Biochemist: The target is an HTH cro/C1-type domain-containing protein: MIHLVATTDQMAQLLAAGRRQAGLTQTDAAARIGVSQSRISALETDATALTLAQLLALCGAYGLQLQVRDKNQPAPEPAPLVEW

The starting design is an 88-residue minibinder: SSILVIEPNNPNGRLTKEFVIEMMDILRSLVRRGIISVEIDGVGPASPGGGLYLSVKVYPPESESSKERQLKQIDEKEEILLRFIDAQ

Here is the predicted structure of the unmutated complex.
């Protein structure tokens, strides 16, 4: 499944959905990446403060596939956009 | 499994050496610390005349013995991607 992410609200929703799909509580996710449970809760409400390192660590905990690419190109697959 | 796409937010929309180096450094750090495991399953132009991309599977950490293989893969794919950037 491919997720299109264009806003911080969409990122927060993706993080919450990804965690639930992985069968993890917020406490479980926090422990896996070395942050507090309240940090996970805050990111699932507002992802503005999400760092690249935290994103990559959470991708690992949730088993997400990541593609990084030049903007405005044909992708091998349709994919969400996240501005960094 | 879900695919998350990241694109640069700079004026020309192209991946830079600085971003690639930073991201690969973070991936190496997370692998060394046993926080993630990675498999880099794609690098290059997506199509003839297309822009550059890097595709990474990120998942829970594997055994200690796989860390060296993963770190070597990160180094090799970083070199390839940086060479593509230089060729532009």
């Amino acid at each position: 499944m491919i997720h299109l992410v264009a806003t911080t609200d969409q990122m927060a929703q993706l993080l919450a959905a990804g965690r639930r799909q992985a069968g993890l509580t917020q406490t479980d996710a926090a422990a896996r990446i070395g942050v507090s449970q309240s940090r996970i809760s805050a990111l699932e409400t507002d992802a503005t403060a999400l760092t690249l390192a935290q994103l990559l660590a959470l991708c690992g905990a949730y088993g997400l596939q990541l593609q990084v690419r030049d903007k405005n190109q044909p992708a091998p697959e349709p994919a969400p956009l996240v501005e960094w | 499994s879900s695919i998350l796409v990241i694109e640069p937010n700079n004026p020309n929309g192209r991946l830079t050496k600085e971003f690639v180096i930073e991201m690969m450094d973070i991936l190496r750090s997370l692998v060394r610390r046993g926080i993630i495991s990675v498999e880099i399953d794609g690098v290059g132009p997506a199509s003839p005349g297309g822009g550059l991309y890097l595709s990474v599977k990120v998942y829970p950490p594997e055994s200690e013995s796989s860390k060296e293989r993963q770190l070597k893969q990160i180094d090799e794919k970083e070199e390839i991607l940086l060479r593509f950037i230089d060729a532009q």

How does it sit?

Structural biologist: Its first and third strands pair with the target strand spanning Leu64 to Arg69, while its first helix covers target Leu52, Ala53, Leu56 and Ala57. All structures and effects here are computed, not measured. Each mutant alters the best binder so far, the template.

Biochemist: Binder Gly51 and Leu54 make backbone hydrogen bonds to target Gln73 and Val68, respectively. Does Gly51 to Pro with Leu54 to Ile reduce affinity?

Structural biologist: No, predicted affinity increases, and this becomes the template. Pro51 rests against target Asp70, and Ile54 keeps the backbone bond. Proline may stiffen the loop and isoleucine suits strands, but neither can be credited alone.

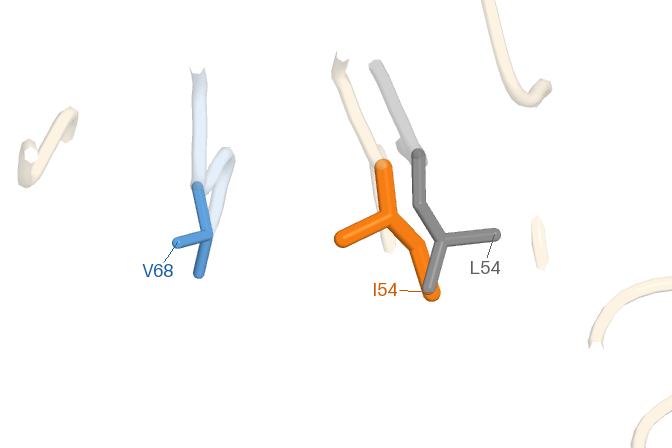
Leu54 to Ile beside target Val68, with the old side chain gray, the new orange and target residues blue. Each close-up shows one of several predicted models, with close polar atoms joined by dashes; a bond that most other predictions lack is treated as absent in the text.

Biochemist: Binder Val5 pairs with the target's first strand and touches its Leu4 and Arg69; binder Ile35 grazes target Arg32 and Ala57. Which way does Val5 to Lys with Ile35 to Val shift affinity?

Structural biologist: Downward, by prediction. Val35 remains peripheral, but Lys5 sits near positively charged target Arg69, suggesting repulsion.

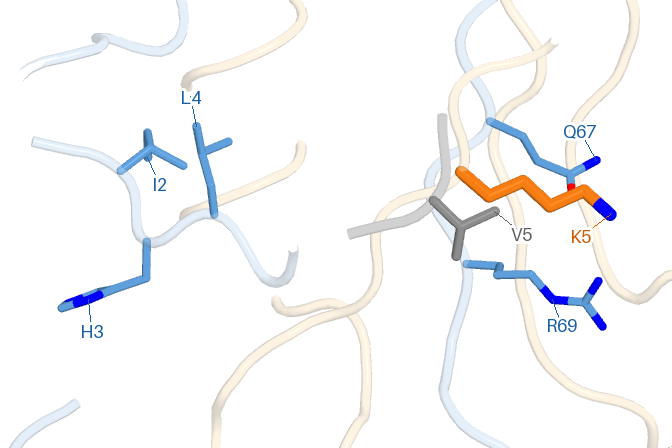
Val5 to Lys near target His3, Leu4 and Arg69.

Biochemist: Binder Pro8's backbone bonds to target Lys71; binder Gln88 has no lasting contact. Does Pro8 to Tyr with Gln88 to Met loosen the hold?

Structural biologist: Yes, the modelled hold is far weaker. Tyr8 bonds to target Arg69's backbone instead, and Met88 stays unengaged. The bulky ring may fit this loop poorly, though it isn't tested alone.

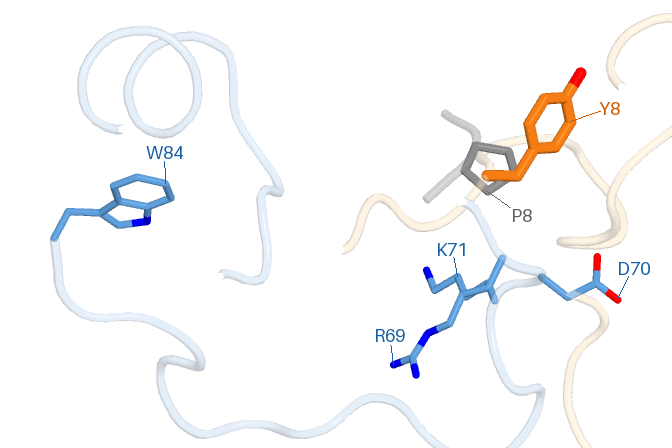
Pro8 to Tyr near target Arg69, Asp70, Lys71 and Trp84.

Biochemist: Binder Gly13 shares a backbone bond with target Lys71. Does Gly13 to His damage the interface?

Structural biologist: Yes, predicted binding suffers greatly. His13 finds no stable partner, and binder Glu7 also loses its contact with target Lys71. The loop may need a backbone shape that favors glycine.

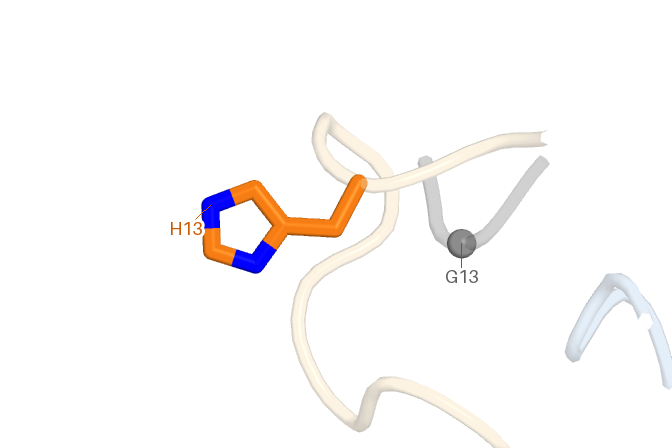
Gly13 to His, with the old binder overlaid on the new pose and no target residue close enough to draw.

Biochemist: Binder Val58 touches target Cys59 and Gly60 and pairs with target Leu64. Would Val58 to Leu raise or lower binding?

Structural biologist: It is expected to raise it, and this becomes the template. Leu58 keeps the pairing and touches target Leu56 and Cys59, while binder Ile36 meets target Gly60. The longer side chain probably fills this hydrophobic patch better.

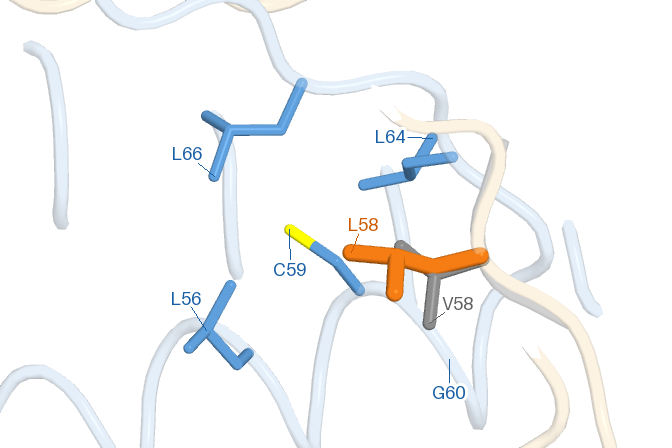
Val58 to Leu among target Leu56, Cys59, Gly60 and Leu64.

Biochemist: Binder Lys57 lies against target Gln65. Lys57 to Glu: good or bad for binding?

Structural biologist: Neither; computed binding holds steady, and a tie leaves the template in place. Glu57 keeps the contact, so charge seems unimportant here.

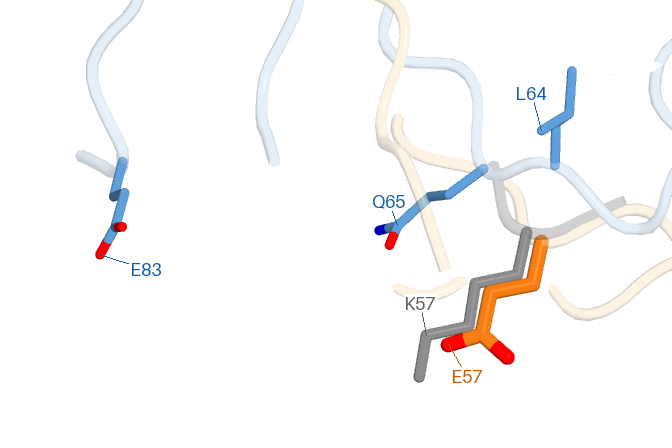
Lys57 to Glu near target Leu64, Gln65 and Glu83.

Biochemist: In the binder's helix, Phe19 touches target Leu52 and Val68. Does Phe19 to Ile reduce affinity?

Structural biologist: No, predicted affinity seems steady. Ile19 loses those contacts, suggesting that the ring is dispensable.

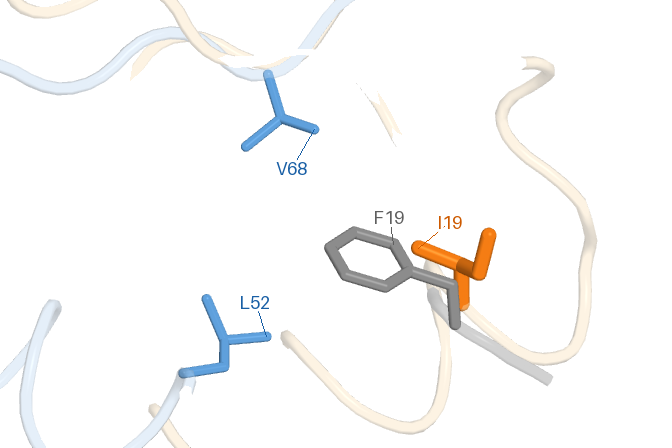
Phe19 to Ile with target Leu52 and Val68.

Biochemist: Binder Leu52 holds target Asp70 through backbone hydrogen bonds. Predict how Leu52 to Lys shifts affinity.

Structural biologist: In neither direction, as modelled. Lys52 keeps those bonds and adds a salt bridge to the aspartate, whose benefit may be offset by the cost of shedding water.

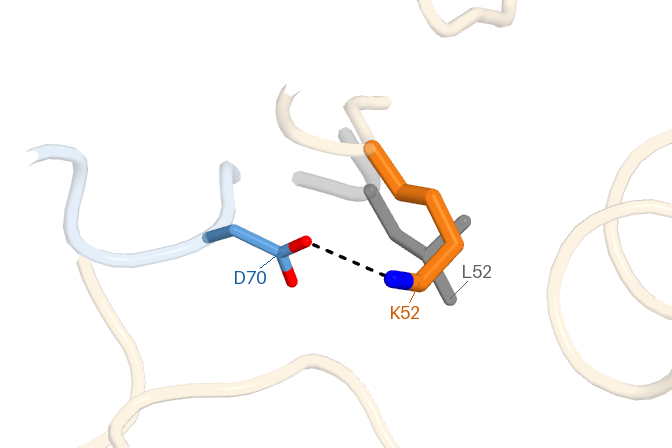
Leu52 to Lys beside target Asp70.

Biochemist: Again, binder Val5 touches target Leu4 and Arg69, and binder Leu52 bonds to target Asp70. Does Val5 to Asn with Leu52 to Arg weaken the hold?

Structural biologist: No, the predicted hold is about the same. Arg52 forms a salt bridge with target Asp70, but Asn5 retains only a backbone bond to target His3, and binder Glu7 loses its bridge to target Arg69. Gains and losses may cancel, or each may be small.

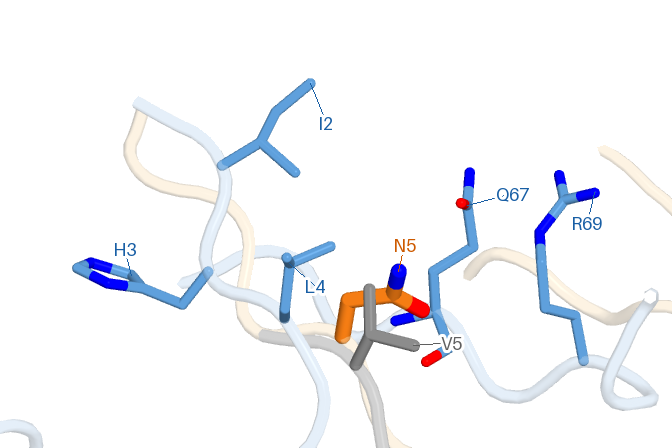
Val5 to Asn near target His3, Leu4 and Arg69.

Biochemist: Binder Ile26 nestles against target Leu52, Ala53 and Leu56. Does Ile26 to Leu harm the interface?

Structural biologist: No, binding is expected to hold. Leu26 meets the same residues, presumably because its size and hydrophobicity are similar.

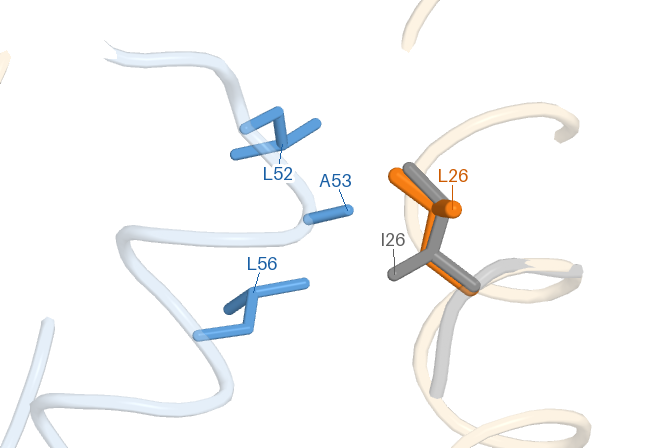
Ile26 to Leu against target Leu52, Ala53 and Leu56.

Biochemist: Binder Ile3 pairs with target Met1 and His3 and touches target Ile2 and Gln65. Would Ile3 to Gln raise or lower binding relative to the template?

Structural biologist: Neither, by prediction. Gln3 preserves these contacts, so backbone pairing probably matters more here than hydrophobicity.

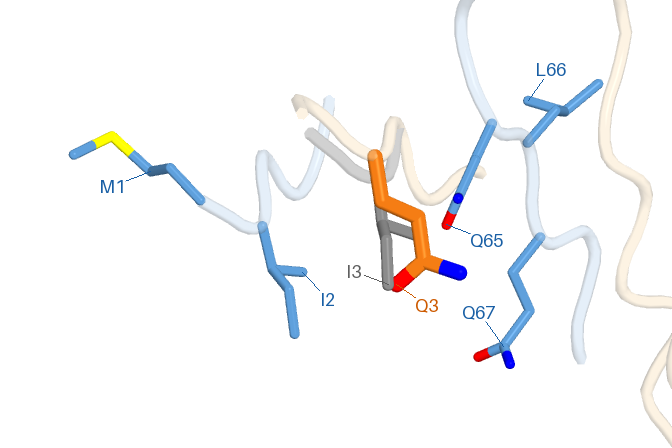
Ile3 to Gln near target Met1, Ile2 and Gln65.

Biochemist: Back to binder Pro8, bonded to target Lys71. Is Pro8 to Val good or bad?

Structural biologist: Neither; modelled binding stays level. As in the tyrosine mutant, the backbone bond moves to target Arg69 and binder Ile6 leaves target Val68. Those shifts therefore seem insufficient to explain the earlier drop, leaving bulk the likelier cause.

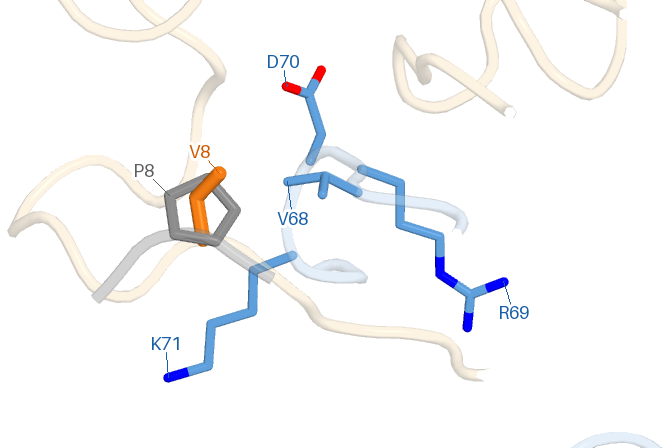
Pro8 to Val alongside target Val68 through Lys71.

Biochemist: Binder Leu30 touches target Leu56 and Ala57; binder Leu58 touches target Leu56 and Cys59. Does Leu30 to Asn with Leu58 to Lys reduce affinity?

Structural biologist: Yes, predicted affinity falls sharply. Asn30 disengages. Lys58 touches target Leu56 and Gly60 and bonds to the former's backbone, but stops pairing with target Leu64. Polar groups probably suit this greasy patch poorly, though either substitution could dominate.

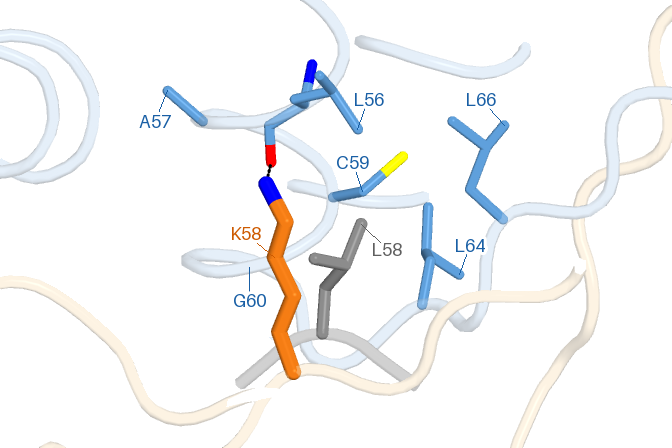
Leu58 to Lys among target Leu56, Cys59, Gly60 and Leu64.

Biochemist: Binder Leu15 touches target Val68 and Arg69, and its backbone bonds to target Asp70. Which way does Leu15 to Val move affinity?

Structural biologist: Neither way, as computed. The shorter Val15 keeps its contacts except target Val68, which it apparently can spare.

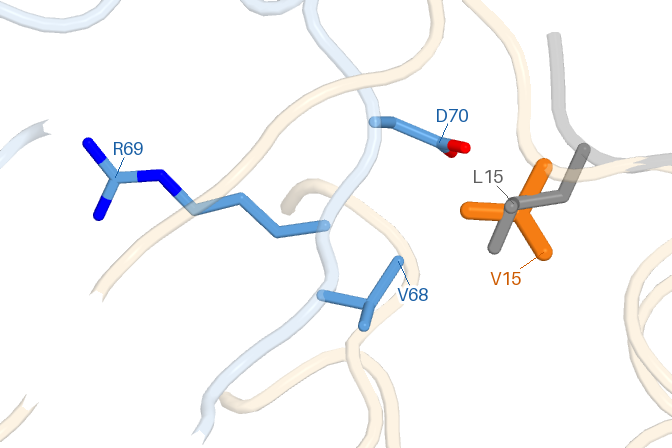
Leu15 to Val beside target Val68, Arg69 and Asp70.

Biochemist: Binder Leu52 bonds to target Asp70, while binder Pro60 skims target Arg32, Gly60 and Ala61. Does Leu52 to Asp with Pro60 to Thr loosen the hold?

Structural biologist: Yes, the predicted hold is much weaker. Asp52 keeps its backbone bonds but brings negative charge beside target Asp70, while Thr60 gains a backbone bond to target Gly60. Repulsion would fit the tolerance of lysine and arginine, although losing the proline may contribute.

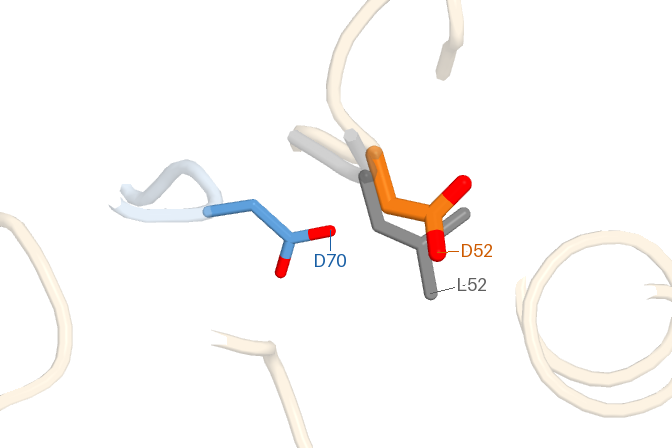
Leu52 to Asp beside target Asp70.

Biochemist: Binder Ser2 pairs with target Gln65's backbone. Does Ser2 to Leu damage the interface?

Structural biologist: No, modelled binding holds. Leu2 keeps the pairing and reaches target Leu64; the contacts don't explain why that brings no gain.

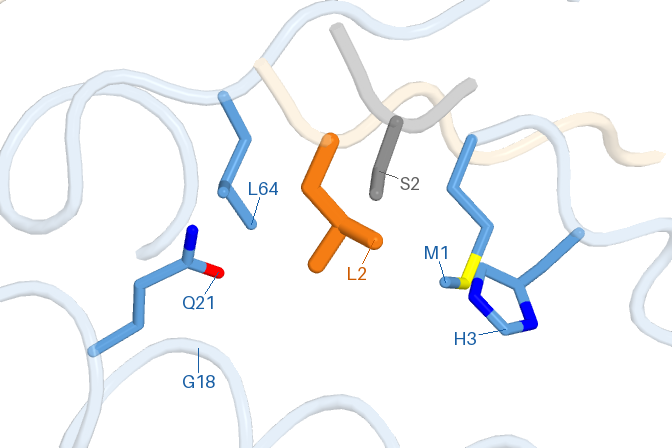
Ser2 to Leu near target Met1, His3 and Leu64.

Biochemist: Which design is best overall?

Structural biologist: The one carrying Gly51 to Pro, Leu54 to Ile and Val58 to Leu, predicted to bind far better than the start, with a confidently modelled interface: SSILVIEPNNPNGRLTKEFVIEMMDILRSLVRRGIISVEIDGVGPASPGGPLYISVKLYPPESESSKERQLKQIDEKEEILLRFIDAQ

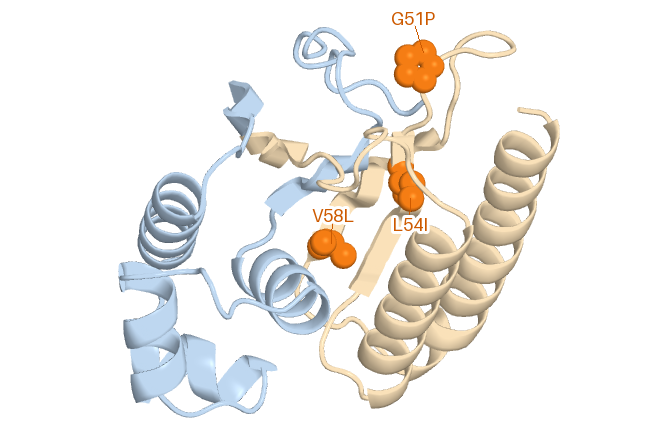
The final complex, with the target pale blue, the binder pale orange and side chains differing from the start as orange spheres.

Biochemist: What does this target want from a binder?

Structural biologist: The predictions favor backbone pairing along both sides of target Leu64 to Arg69, from binder positions 2, 4 and 6 and positions 54, 56 and 58. They also favor hydrophobic cover around target Leu56: in the binder, leucine at 58, isoleucine or leucine at 26, and probably leucine at 30. Binder Gly13 is worth keeping, as are Pro51 and Ile54 together, while binder positions 2, 3, 15, 19 and 57 tolerate the substitutions tried.

On the less certain evidence of paired substitutions, they disfavor a bulky ring at binder position 8, polar residues at 30 and 58 together, and like charges facing each other: positive at binder position 5 beside target Arg69, or negative at binder position 52 beside target Asp70.